Client: The target is a bacterial toxin, or possibly one domain of it, and the site mixes oily side chains with charged ones and exposed backbone. How does a nanobody cover the hydrophobic surface while satisfying the polar groups beside it?

The target sequence: MKPINWNSDKNVALKIERGVSFEEVLVAISQGALLDVVIHPNEEKYQNQRIFIVRIRGYAYLVPFVETDGEIFLKTVIPSRNATKRYISKGKNNE

The starting nanobody: QLQLVESGGGLVQAGGSMRLSCAASGSIEYMRIGWHRQAPGKQRELVAAILLGLTTYDDSVKGRFTISRDNTKNTVYLQMNSLKVEDTAVYYCARERRGSGEWDYWGQGTQVTVSS

In silico complex, binder last:
Amino acid sequence: MKPINWNSDKNVALKIERGVSFEEVLVAISQGALLDVVIHPNEEKYQNQRIFIVRIRGYAYLVPFVETDGEIFLKTVIPSRNATKRYISKGKNNE
Amino acid sequence: QLQLVESGGGLVQAGGSMRLSCAASGSIEYMRIGWHRQAPGKQRELVAAILLGLTTYDDSVKGRFTISRDNTKNTVYLQMNSLKVEDTAVYYCARERRGSGEWDYWGQGTQVTVSS
């Protein structure tokens, strides 16, 4: 199975600045809280980058990642008010 | 439309091992796939699930069952070791609808019978 990796210094910064971690992303995914997978909207700058949309503690987060043959590499974790409204607050499942 | 097909069931003595396969008709790369079982007279229950190599297990099977995935074959496996008579059931694979807790695309099931 392809490992899921991230930059450890980035993970420390996320905990301090945003109160969230890549470990929490993995727990959410393992428990079925992967709400959607989308293509990065800035395809010109972020080619080959997709975004996991995950639910953590009642809120939706965007998790940009790059997938290669050897790994899935998580770039960051971004809280999203728009994704929370779309995927959680309106009670909608993935359409 | 996605189709999931179970195979690998049969008769096995208690203490034995068996591997079930869940073959998908298309990519399951970002889908949560779960093995469920239904024993006679009981409700269908989730046994194990996998998404991107991340796994969960029912407490009754932890340490004995292993769920895994082969990306090149679009197949999810359930390795069952140290089988008990209580593991006797029809085993089904299904996809969890993203974020919903509900399961769909149920296969037809494969019978596992554990004899004492």

Consultant: Burying hydrophobic surface generally pays, provided the shapes fit and polar groups that lose water find new partners. Every structure and effect on binding we discuss is computed rather than measured. Residues are numbered sequentially along each chain, with no antibody scheme. Each trial mutates the parent, meaning the best binder so far, and is judged against it.

Client: The binder's G53, in CDR2, only grazes target M1. Does G53V raise, lower or preserve binding?

Consultant: It lowers predicted binding sharply. The variant has no reliable placement on the target, so contacts cannot explain the result. Valine adds bulk and restricts the backbone, which this parent may accommodate poorly.

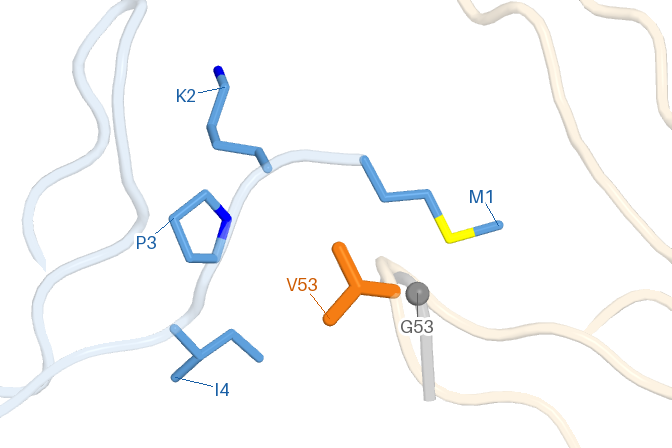
G53V near target M1, K2, P3 and I4, with the old residue gray, the new one orange and the target's residues blue. Dashes in these pictures mark polar contacts in a single prediction; the discussion ignores those that don't recur across predictions.

Client: In CDR3, R98 rests against target L35 and D36 and forms a salt bridge with D36. What is R98E likely to do?

Consultant: Likely very little: predicted binding is about the same, and the parent stays. The binder docks differently, however, with E98 forming a salt bridge to target R18. That new pairing may compensate for the lost one, so this says little about tolerance for glutamate in the original orientation.

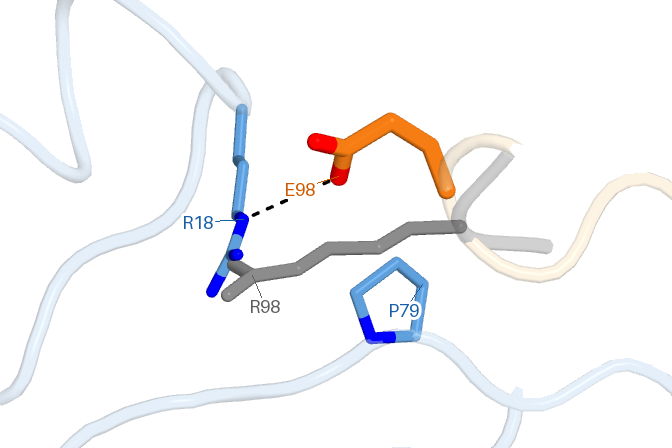
R98E with target R18 and P79, the old binder laid onto the new pose.

Client: R32 in CDR1 hydrogen-bonds to the backbone of target S30 and lies against target Q31 and G32. Does R32K favour or disfavour binding?

Consultant: It strongly disfavours binding in the prediction, and no dependable complex emerges. Lysine keeps the positive charge, so charge alone seems insufficient. Arginine's reach and its flat guanidinium group, with several hydrogen-bond donors, probably matter.

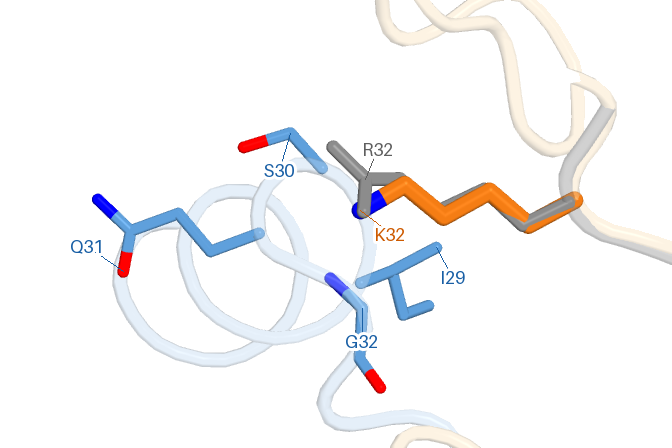
R32K laid onto the earlier design's pose, beside target S30, Q31 and G32.

Client: L54 in CDR2 nestles among target I4, L26, I29 and S30. Should the L54Y variant bind worse than the parent?

Consultant: Yes, it is predicted to bind far worse, and its position on the target is uncertain. A long, rigid ring ending in a hydroxyl may not fit the largely hydrophobic space that leucine occupies.

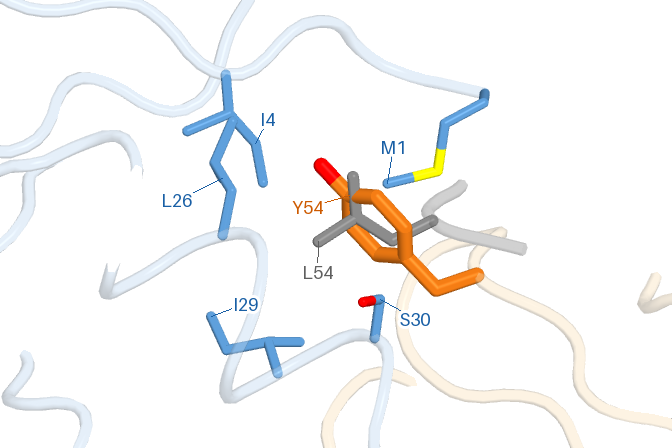
L54Y with target I4, L26, I29 and S30.

Client: Back at the binder's R32, with its bond to the target's S30 backbone, does R32H raise, lower or preserve binding?

Consultant: It lowers modelled binding greatly, leaving no trustworthy pose. Histidine can donate a hydrogen bond, but it is much shorter than arginine and plausibly cannot reach the same backbone.

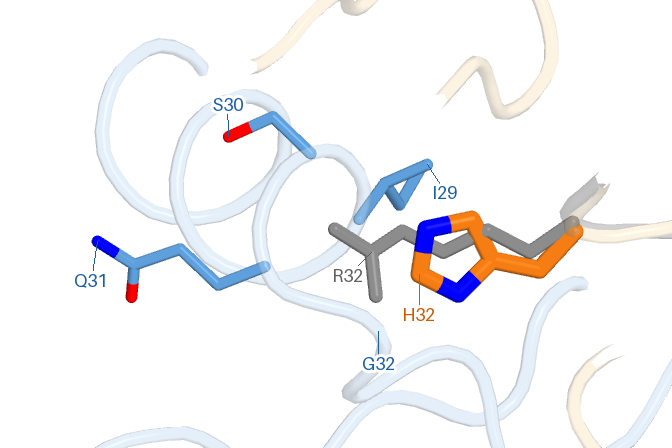
R32H laid onto the earlier design's pose, with target I29 through G32.

Client: Y30 in CDR1 contacts target V37, R50, F52 and F65, and hydrogen-bonds to target R50 and E67. What is Y30L likely to do?

Consultant: Likely diminish binding, according to the prediction. No clear docking arrangement results. Leucine remains hydrophobic but has neither ring nor hydroxyl, which suggests that this patch suits a residue combining broad packing with hydrogen bonds.

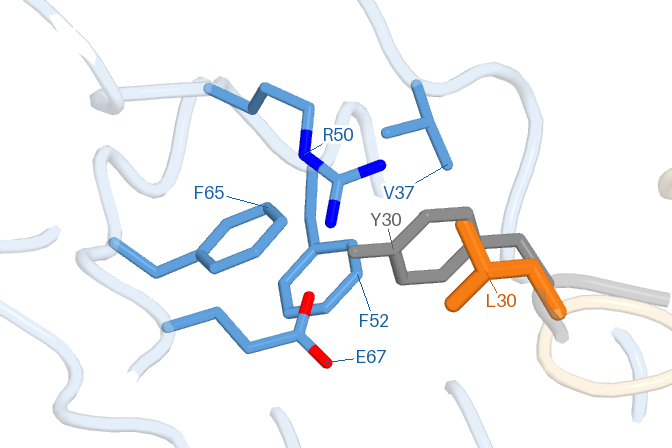
Y30L among target V37, R50, F52, F65 and E67.

Client: R32L replaces the binder arginine that lies along target S30, Q31 and G32. Does it favour or disfavour binding?

Consultant: It heavily disfavours predicted binding, again without a settled pose. Leucine's side chain cannot hydrogen-bond at all. Together with lysine and histidine, it points to a need for both arginine's length and its donor geometry.

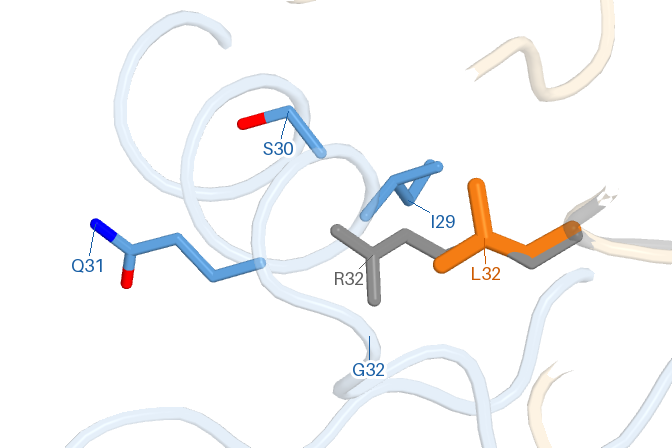
R32L beside target I29, S30, Q31 and G32.

Client: The binder's E29, in CDR1, sits close to another negative charge, target E67. Should E29H bind worse than the parent?

Consultant: No, it is predicted to bind far better, and it becomes the parent. H29 lies against target E67 and hydrogen-bonds to it. The likely benefit is twofold: repulsion between carboxylates disappears, and a favourable contact replaces it. This trial cannot separate the two contributions.

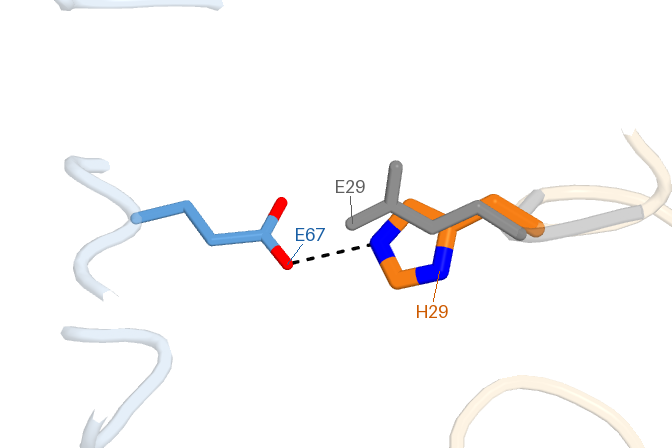
E29H next to target E67.

Client: On that parent, L54A shortens the binder leucine that touches target I4, L26, I29 and S30. Does it raise, lower or preserve binding?

Consultant: It lowers computed binding by a wide margin. A54 reaches only target S30. The binder's R32 also loses its bond to the S30 backbone, and its L52 loses contact with target I72. Leucine therefore seems both to fill its own patch and to steady neighbouring contacts.

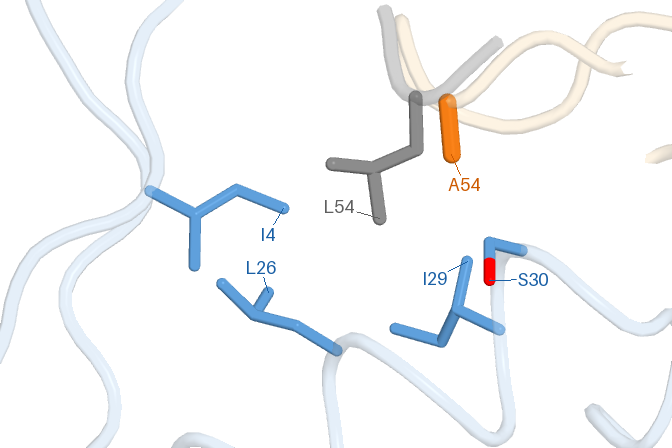
L54A facing target I4, L26, I29 and S30.

Client: With H29 in place, the binder's G53 still just brushes target M1. What is G53V likely to do here?

Consultant: Likely enhance binding. The prediction improves, and V53 joins H29 in the parent. Valine now lies against target M1 and I4, presumably extending the hydrophobic contact. The same mutation fares far worse on the starting design, which differs only at position 29. Perhaps extra packing pays only once the nearby charge conflict is resolved.

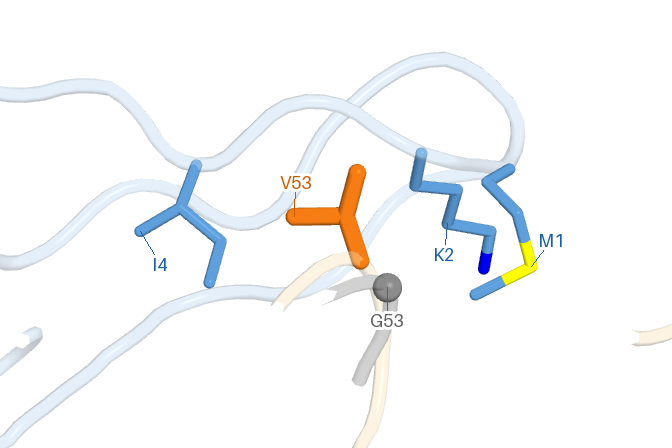
G53V with target M1, K2 and I4.

Client: Does L54M favour or disfavour binding, given the binder leucine's contacts with target I4, L26, I29 and S30?

Consultant: It markedly disfavours predicted binding. M54 retains three of those partners but loses target L26, while binder V53 gains a contact with target K2. With tyrosine, alanine and flexible methionine all faring far worse, the patch appears to select for leucine's size and branched shape.

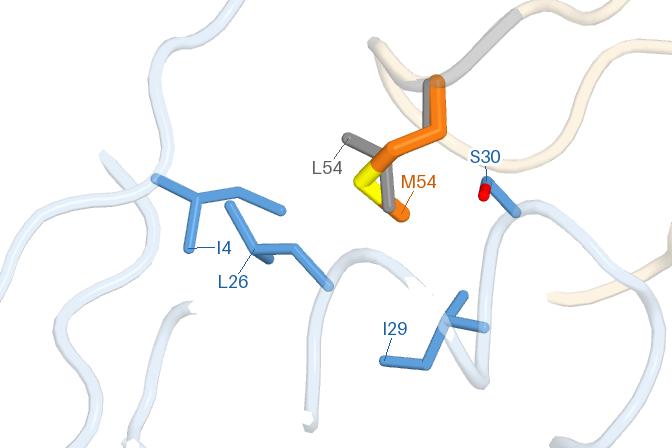
L54M among target I4, L26, I29 and S30.

Client: L52 in CDR2 presses against target F52 and I72. Should the L52R variant bind worse than the parent?

Consultant: Yes, far worse in the prediction, with no convincing bound arrangement. Arginine probably puts a charge against hydrophobic side chains that cannot replace the water it would have to shed.

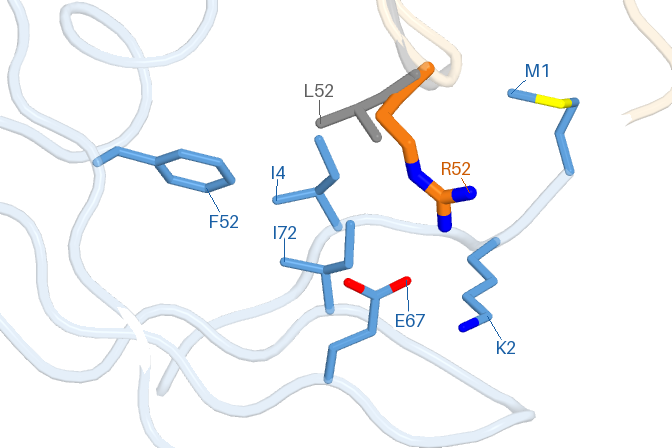
L52R laid onto the earlier design's pose, near target I4, F52, E67 and I72.

Client: In the current parent, the binder's R98 touches target L35, without a steady salt bridge. Does R98L raise, lower or preserve binding?

Consultant: It lowers predicted binding. Yet L98 contacts target L34, L35 and D36, and binder G99 gains a backbone-to-backbone hydrogen bond with target L34. These contacts do not explain the decline, and touching more of the target is evidently no guarantee of improvement.

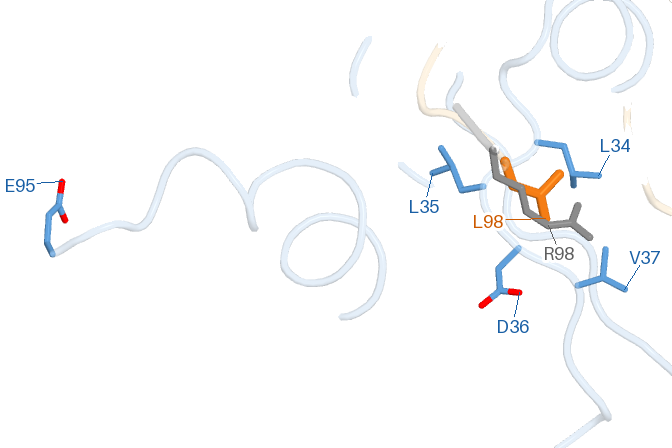
R98L alongside target L34, L35, D36 and V37.

Client: What is R98Y likely to do, putting a ring where the binder's arginine meets target L35?

Consultant: Likely diminish binding, as modelled. Tyrosine also spreads over target L34, L35 and D36. Like leucine, it removes a positive charge near an acidic residue, which might contribute, although the contacts do not establish that.

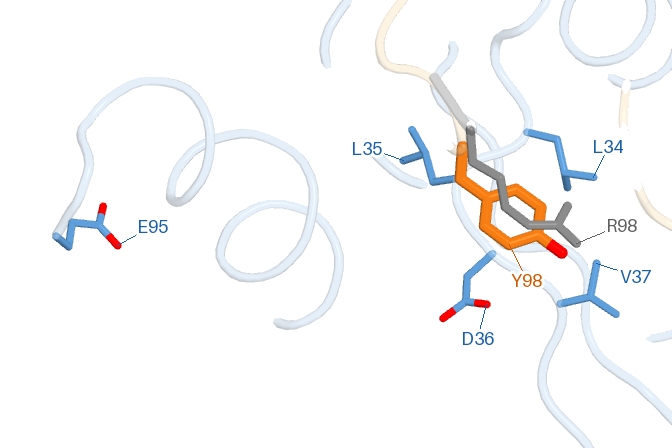
R98Y alongside target L34, L35, D36 and V37.

Client: Next door in CDR3, R97 has no consistent contact with the target. Does R97Y favour or disfavour binding?

Consultant: It strongly disfavours computed binding. Y97 makes no lasting target contact either, so the interface offers no direct explanation. An effect on the loop's shape or overall charge is possible.

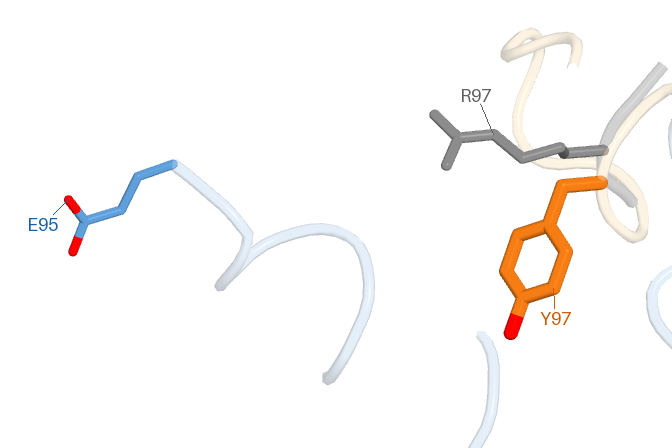
R97Y with target E95.

Client: R98K keeps the charge of the binder arginine resting on target L35. Should it bind worse than the parent?

Consultant: Yes, it is expected to bind worse, even though K98 keeps the L35 contact and forms a salt bridge with target D36. Charge alone therefore cannot account for the preference over leucine, tyrosine and lysine. Arginine's shape may suit this orientation; glutamate breaks even only on an earlier parent and in a different pose.

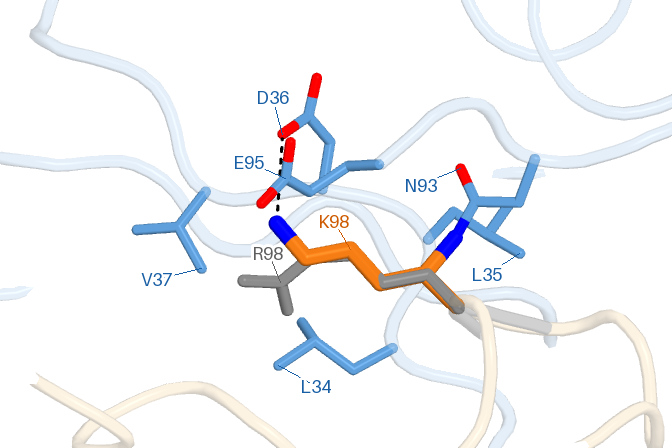
R98K with target L35, D36, N93 and E95.

Client: L51 in CDR2 sits against target I29 and L34. Does L51I raise, lower or preserve binding?

Consultant: It raises predicted binding, and the mutation is kept. I51 touches the same target residues, so the contacts alone do not show why. Branching closer to the backbone may improve the fit or steady the loop.

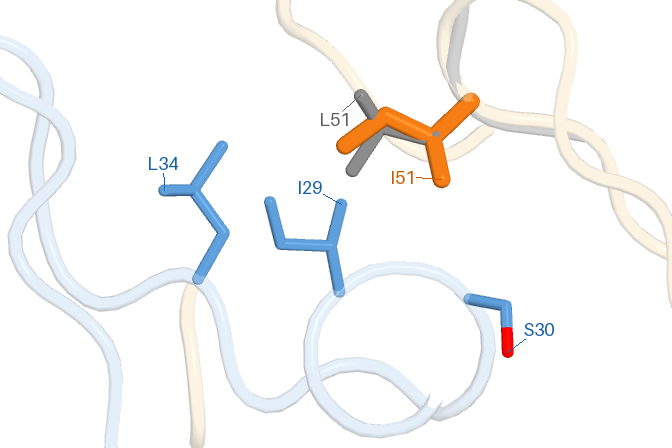
L51I beside target I29, S30 and L34.

Client: Which design ranks best overall?

Consultant: The E29H/L51I/G53V variant, which is predicted to bind far better than the start and has a confidently modelled interface.

Its sequence: QLQLVESGGGLVQAGGSMRLSCAASGSIHYMRIGWHRQAPGKQRELVAAIILVLTTYDDSVKGRFTISRDNTKNTVYLQMNSLKVEDTAVYYCARERRGSGEWDYWGQGTQVTVSS

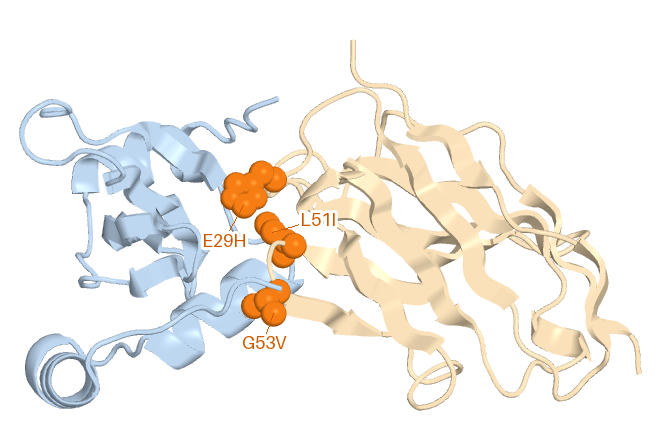
The whole final complex, with the target pale blue, the binder pale orange and the E29H/L51I/G53V side chains as orange spheres.

Client: So what does this target want from a binder?

Consultant: The predictions favour a closely fitted, aliphatic CDR2. Binder I51 meets target I29 and L34, L52 meets target I4, F52 and I72, and L54 fits against target I4 and the helix bearing L26, I29 and S30. V53 adds packing on target M1 and I4, though it helps only with H29 present. Binder I50 and framework R69 also touch target M1, while binder T56 touches target S30.

In CDR1, they favour specific hydrogen bonds: histidine at 29 for target E67, tyrosine at 30 for target R50 and E67 and the hydrophobic patch beside them, and arginine at 32 for the target's S30 backbone. In CDR3, they favour keeping arginine at 97 and 98, the latter lying on target L34 and L35. Binder R95 forms a salt bridge with target E95, and the backbone of binder G99 bonds to target G32 and R55, although no trial tests those two positions.

They argue against an acid facing target E67, arginine at binder position 52, and shrinking, enlarging or unbranching the binder's L54. Even conservative swaps such as arginine to lysine can cost predicted binding, and a mutation's value can depend on the parent that receives it.